Antibody Fv variants against a phage head-closure protein

An arginine near the amino terminus was the only basic residue at the site on the target, a head-closure protein from unclassified Caudoviricetes.

Target sequence: MSRITAEYIQTYGNYYDNISIVPDAGVTVKVEAYTGTEWVEDSKSPMTESGTVFARNTTLRLTPTGGGAWVGDGQGGE

Starting Fv: VH: QVQLVQSGAEVKKPGASVKVSCKASGYTFNDYLIHWVRQAPGQGLEWMGYILIVTGITKYNEKFKGKATMTSDTSASTAYMELSSLRSDDTAVYYCARQNIFTNYLAYWGQGTTVTVSS VL: DIVMTQSPSTLSASVGDRVTITCKASQSVDISLAWYQQKPGKAPKLLISDASTLQSGVPSRFSGSGSGTEFTLTISSLQPDDFATYFCQQVYSYPYTFGQGTKLEIK

All structures and binding outcomes here were computed, not measured. Binder residues carry HC (heavy chain) or LC (light chain), numbered sequentially along each chain. Each round mutated the incumbent, the best design so far.

Round 1. The mutation was D to W at LC position 30, where aspartate had formed a salt bridge with target R3 and touched T5. Against the target, the variant showed a large predicted loss in affinity. No reliable complex emerged, possibly because the bulky, neutral ring could not replace the charge pair.

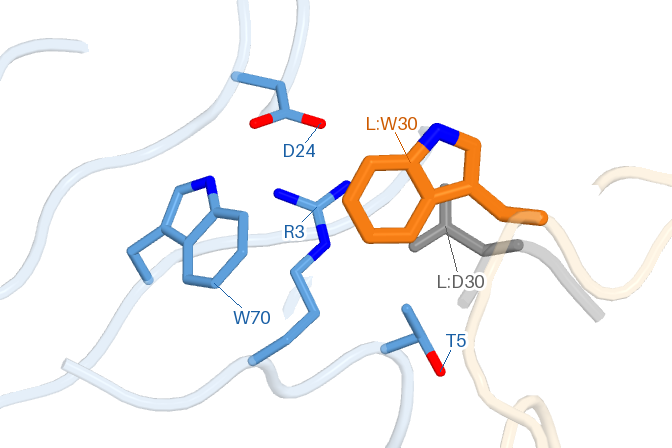
D to W at LC position 30 near target R3 and T5, with the old side chain gray, the new orange and the target blue. These views use one predicted model apiece and draw its polar contacts as dashes; the text follows the consensus of the predictions, so the two can differ.

Round 2. S to D at LC position 93 replaced a serine that grazed target A6. The mutant was expected to bind about as the incumbent did, and was not kept. The aspartate found no steady partner, suggesting a peripheral position, although LC Y94 gained a hydrogen bond to target E7.

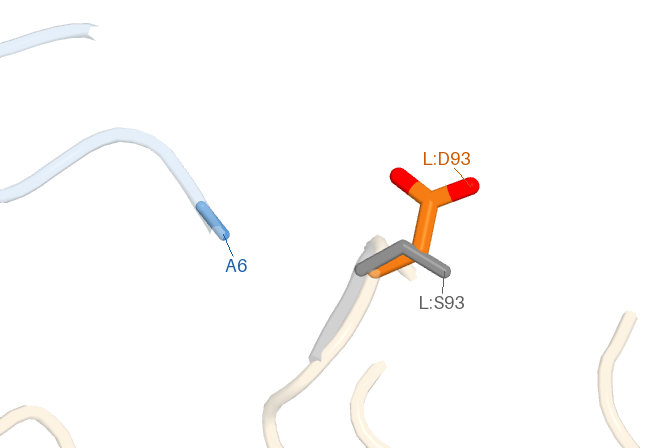
S to D at LC position 93, near target A6.

Round 3. Y to W at LC position 92 altered a residue that lay against target T5 and hydrogen-bonded to it through the backbone. The thing to know was that it greatly weakened the predicted interaction. The binder could not be placed reliably; perhaps the larger ring did not fit.

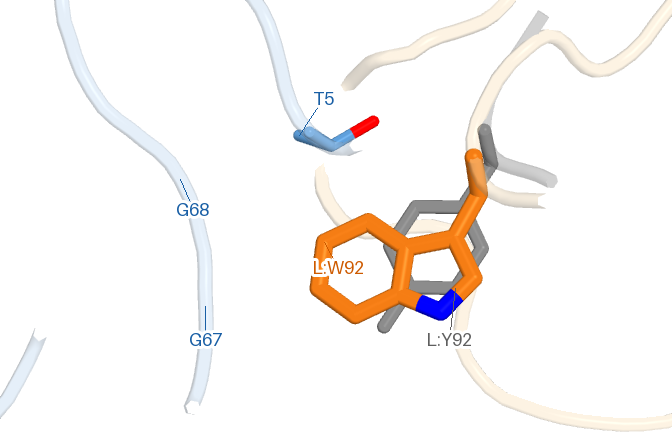
Y to W at LC position 92, near target T5, G67 and G68.

Round 4. D to R at LC position 30 reversed the charge facing target R3 and T5. One would have expected this variant to bind far more weakly than the incumbent. Its contacts were unresolved, but repulsion between the arginines was a plausible cause.

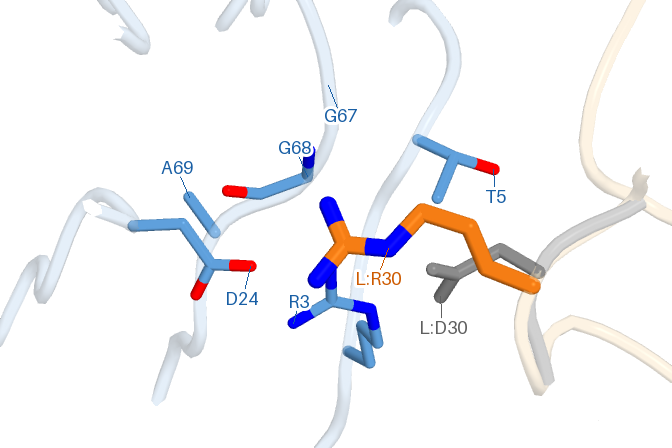
D to R at LC position 30, overlaid on the earlier complex near target R3 and T5.

Round 5. D to N at HC position 31 changed a residue whose backbone hydrogen-bonded to target Q10 and T11. With it in place, predicted binding was stronger, and the variant became the incumbent. Those bonds persisted, and LC Y94 gained one to target E7. That bond had brought no benefit in round 2, so removing the negative charge seemed the likelier explanation.

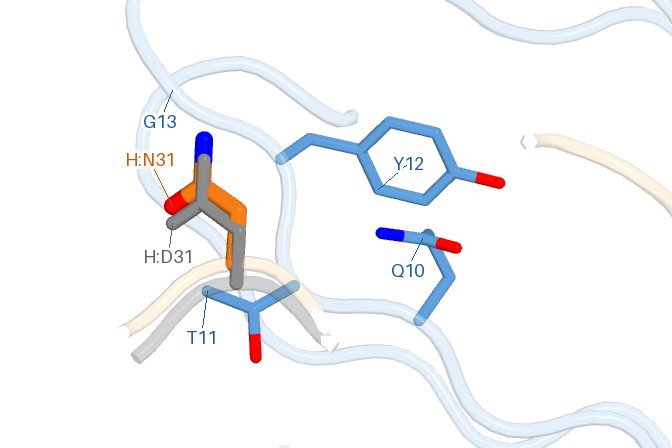
D to N at HC position 31, near target Q10 and T11.

Round 6. D to L at LC position 30 put a hydrophobic side chain where aspartate met target R3 and T5. Once mutated, the binder was predicted to hold the target far more loosely. No dependable arrangement was found. Leucine's modest size pointed to lost charge more than crowding.

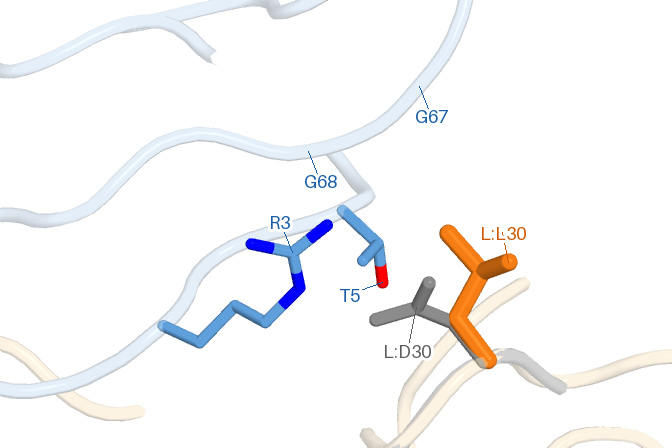
D to L at LC position 30, overlaid on the earlier complex near target R3 and T5.

Round 7. D to R at LC position 30 again replaced the salt-bridge partner of target R3, now in the incumbent carrying HC N31. Assessed against the target, it gave a large computed loss in affinity. Its placement was uncertain, and like charges probably clashed here too.

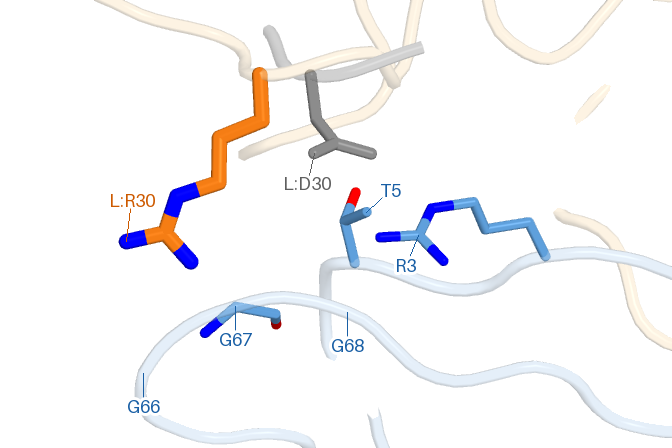
D to R at LC position 30, near target R3, T5 and G67.

Round 8. Y to F at LC position 96 removed the hydroxyl from a ring that brushed target E7. The mutant was predicted to bind more avidly, and became the incumbent. The phenylalanine and LC Y94 settled against target A6, and HC Q99 hydrogen-bonded to the backbone of target I9, while LC Y94 lost its recently gained bond to target E7. A less polar ring probably suited the alanine's methyl group.

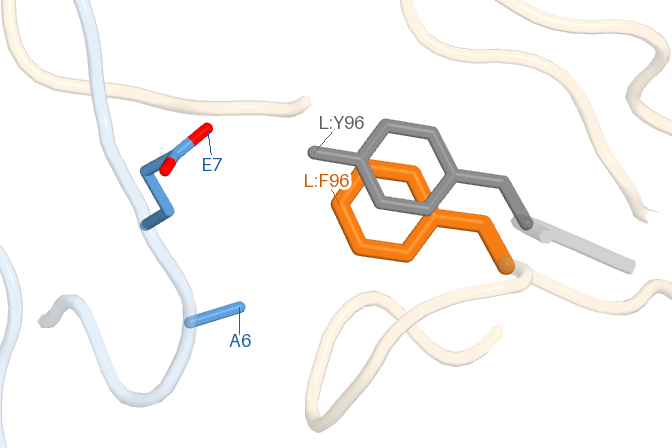
Y to F at LC position 96, near target A6 and E7.

Round 9. F to R at HC position 102 came with N to S at HC position 104 and Y to H at LC position 94. The phenylalanine had nestled among target Y12, Y16, I19 and V71 to D73; the other two had bonded to the backbone of target E7. The key result was a much weaker modelled interaction, with no trustworthy geometry. Charge in a largely hydrophobic pocket was a likely cause, though no mutation was isolated.

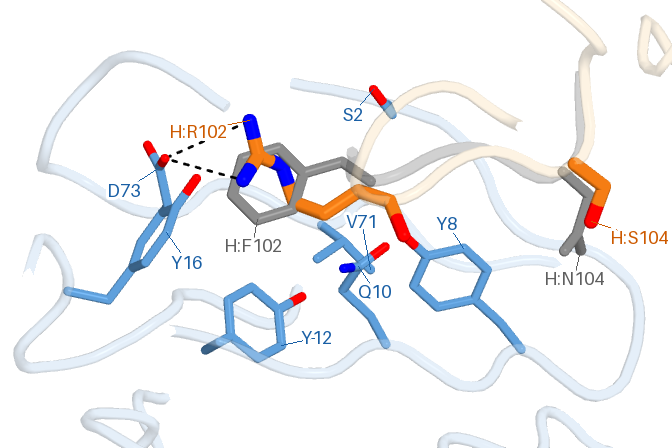
F to R at HC position 102 and N to S at 104, near target Y8, Y12 and Y16.

Round 10. L to R at HC position 52 replaced a leucine resting on target I9 and W39. The expectation for this variant was far weaker binding than the incumbent's. Its contacts could not be assigned, but a long, charged side chain presumably suited that nonpolar patch poorly.

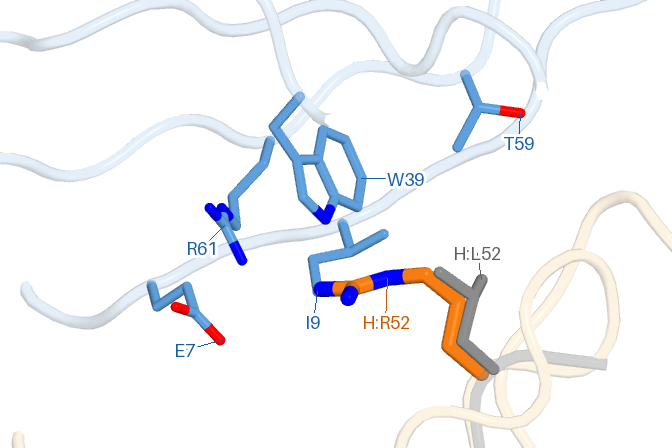
L to R at HC position 52, overlaid on the earlier complex near target I9 and W39.

Round 11. N to T at HC position 30 changed a residue that skimmed target T11. With threonine there, computed binding was about the same, and the incumbent stayed. The contact remained marginal, which probably explained the tolerance.

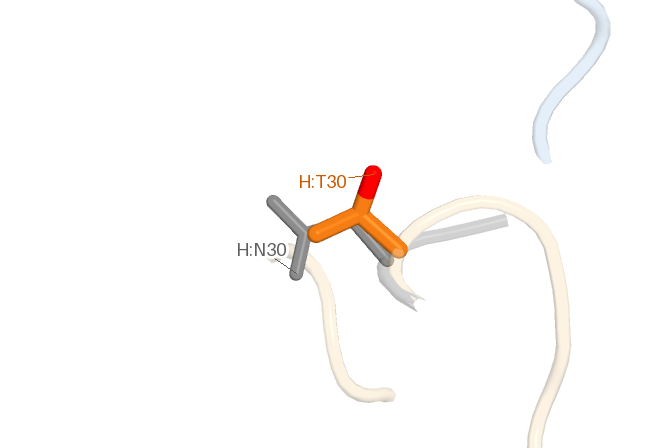
N to T at HC position 30, with no target residue close enough to draw.

Round 12. Y to R at HC position 32 removed a ring lying against target Q10. Once it carried arginine, the binder was predicted to bind more loosely. The arginine scarcely reached Q10. HC V54 gained contact with target T11, but HC L52 lost target I9 and W39, and HC Q99 lost its bond to I9. The new charge may have unsettled neighbouring loops.

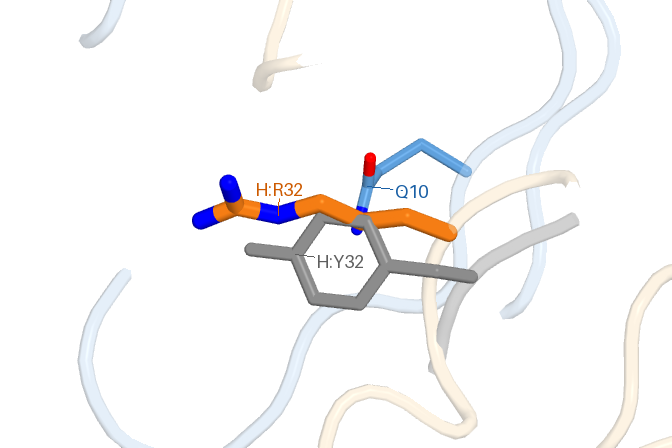
Y to R at HC position 32, near target Q10.

Round 13. Three HC mutations came together: N to T at position 30, Y to V at 32 and T to A at 55. The old residues had, respectively, grazed target T11, leaned on Q10 and touched Y34. The variant showed a predicted gain in affinity and became the incumbent. HC T30 had no steady partner, and HC V32 only brushed target T11. HC V54 joined HC A55 against target Y34, HC L52 reached target T59, and HC N31 rearranged its bonding to target T11 while releasing Q10. Smaller side chains may have let the loops seat better, but no single mutation could be credited.

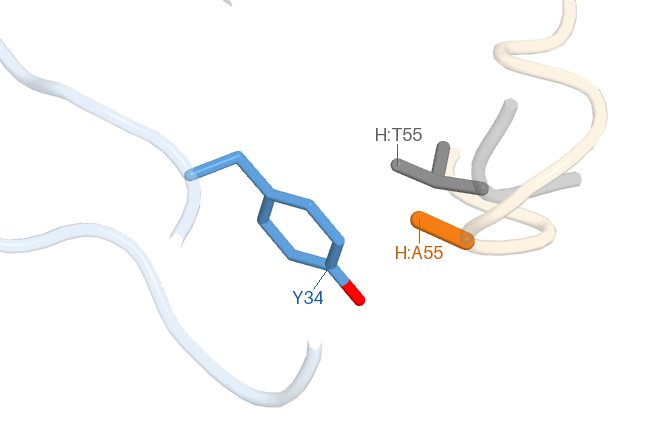
T to A at HC position 55, near target Y34.

Round 14. D to W at LC position 30 was repeated in this incumbent, where aspartate still met target R3 and T5. The mutant was expected to bind far less avidly. Tryptophan lay against R3 but lost the salt bridge and the T5 contact, and HC L52 left target W39 and T59. Touching the arginine was apparently no substitute for pairing with its charge.

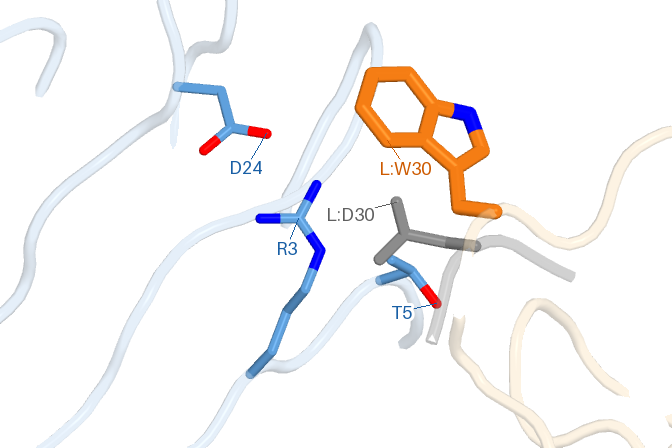
D to W at LC position 30, near target R3, T5 and D24.

Round 15. The HC mutations were V to Y at position 32, Q to N at 99 and I to Q at 101. Valine had brushed target T11, glutamine had bonded to the I9 backbone, and isoleucine had covered Q10, Y12 and Y16. What mattered was that the set greatly weakened the predicted interaction. HC Y32 regained target Q10, but HC N99 lost the backbone bond, and HC Q101 kept only target Y16, adding a hydrogen bond. Shorter reach and reduced hydrophobic cover could both have contributed.

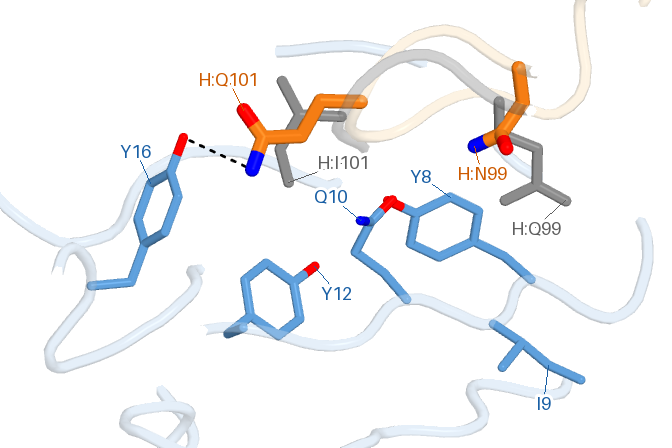
Q to N at HC position 99 and I to Q at 101, near target I9, Q10 and Y16.

Round 16. N to T at HC position 31 replaced a residue that touched target T11 and bonded to it through the backbone. One would have expected about equally tight binding, so the incumbent remained. Threonine also hydrogen-bonded to T11, suggesting that either neutral, polar residue served.

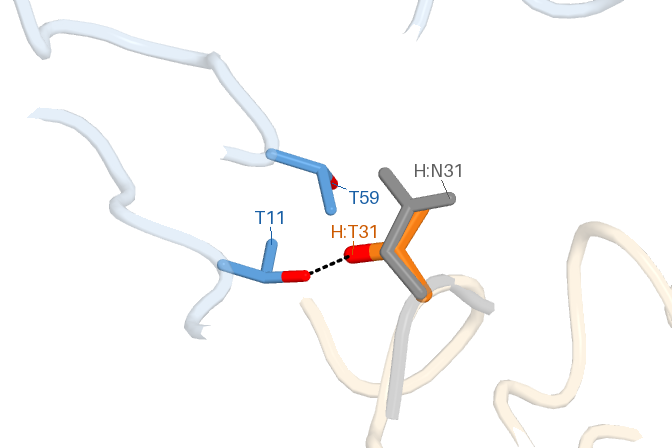
N to T at HC position 31, near target T11 and T59.

Round 17. Q to N at HC position 99 accompanied I to D at 101 and N to H at 104. The originals had engaged, respectively, the target's I9 backbone, its Q10, Y12 and Y16 patch, and its E7 backbone and Y8. With these in place, modelled binding was far weaker. HC H104 preserved its predecessor's contacts, but HC N99 lost target I9, and HC D101 left target Y12 while bonding to Q10 and Y16. HC Y50 also lost its bond to target E7. The new polar contacts apparently could not repay these losses.

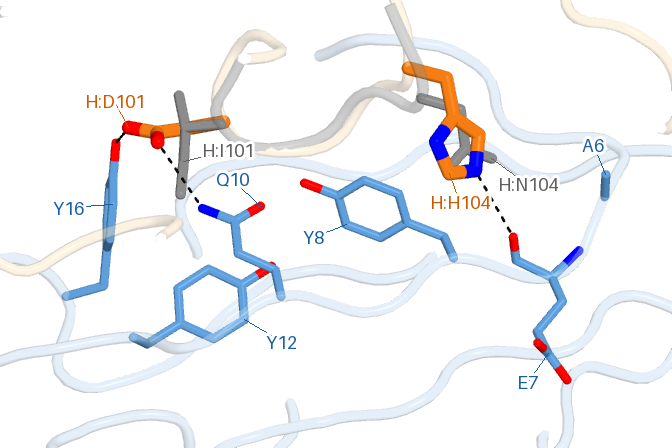
I to D at HC position 101 and N to H at 104, near target E7, Y8, Q10 and Y16.

Round 18. N to S at HC position 31, Q to P at 99 and I to L at 101 changed the partners of target T11, the I9 backbone and the Q10, Y12 and Y16 patch. Once so altered, the binder was predicted to bind far more loosely. Leucine retained the patch and added a backbone bond to target Y8, but serine only skimmed T11 and proline lost the I9 bond. Those lost bonds, or proline's rigidity, may have been responsible.

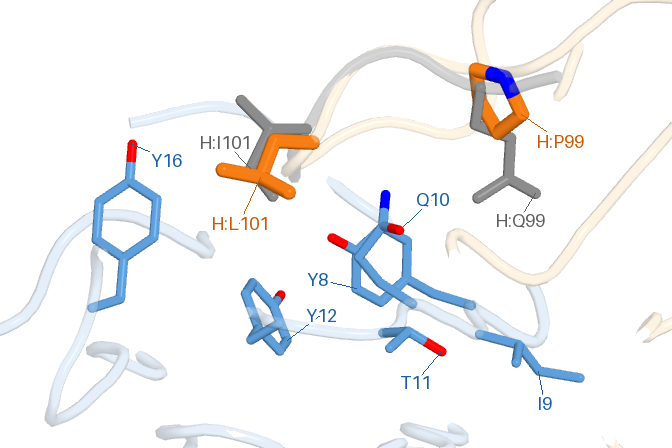
Q to P at HC position 99 and I to L at 101, near target Y8, I9, Y12 and Y16.

The round 13 design was best overall, with far stronger predicted binding than the start. It carried HC T30, N31, V32 and A55, plus LC F96.

Final Fv: VH: QVQLVQSGAEVKKPGASVKVSCKASGYTFTNVLIHWVRQAPGQGLEWMGYILIVAGITKYNEKFKGKATMTSDTSASTAYMELSSLRSDDTAVYYCARQNIFTNYLAYWGQGTTVTVSS VL: DIVMTQSPSTLSASVGDRVTITCKASQSVDISLAWYQQKPGKAPKLLISDASTLQSGVPSRFSGSGSGTEFTLTISSLQPDDFATYFCQQVYSYPFTFGQGTKLEIK

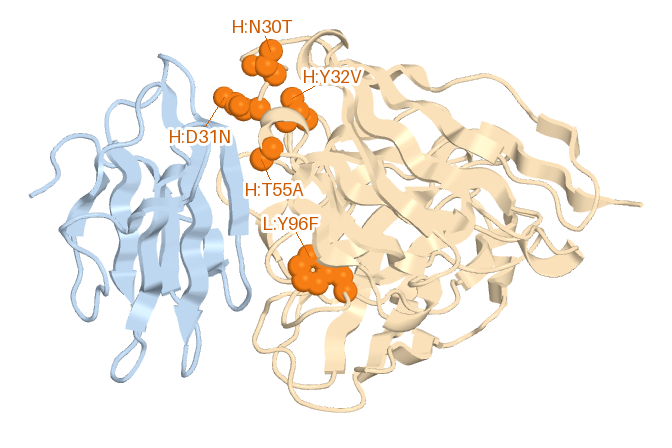
The final complex, with the target pale blue, the binder pale orange and side chains differing from the start as orange spheres.

The predictions most clearly favored aspartate at LC 30, opposite target R3; aromatic, aliphatic and basic replacements all fared much worse. They also favored tyrosine over tryptophan at LC 92 beside target T5, phenylalanine at LC 96 beside target A6, a neutral polar residue at HC 31 beside target T11, and leucine at HC 52 against target W39.

On evidence from combined mutations only, they favored hydrophobic HC I101 and F102 against target Y12 and Y16, glutamine at HC 99 to reach the target I9 backbone, and small residues at HC 32 and 55. They disfavored arginine at HC 32 or 52 and, less certainly, shortening HC 99 or placing polar or charged side chains at HC 101 and 102.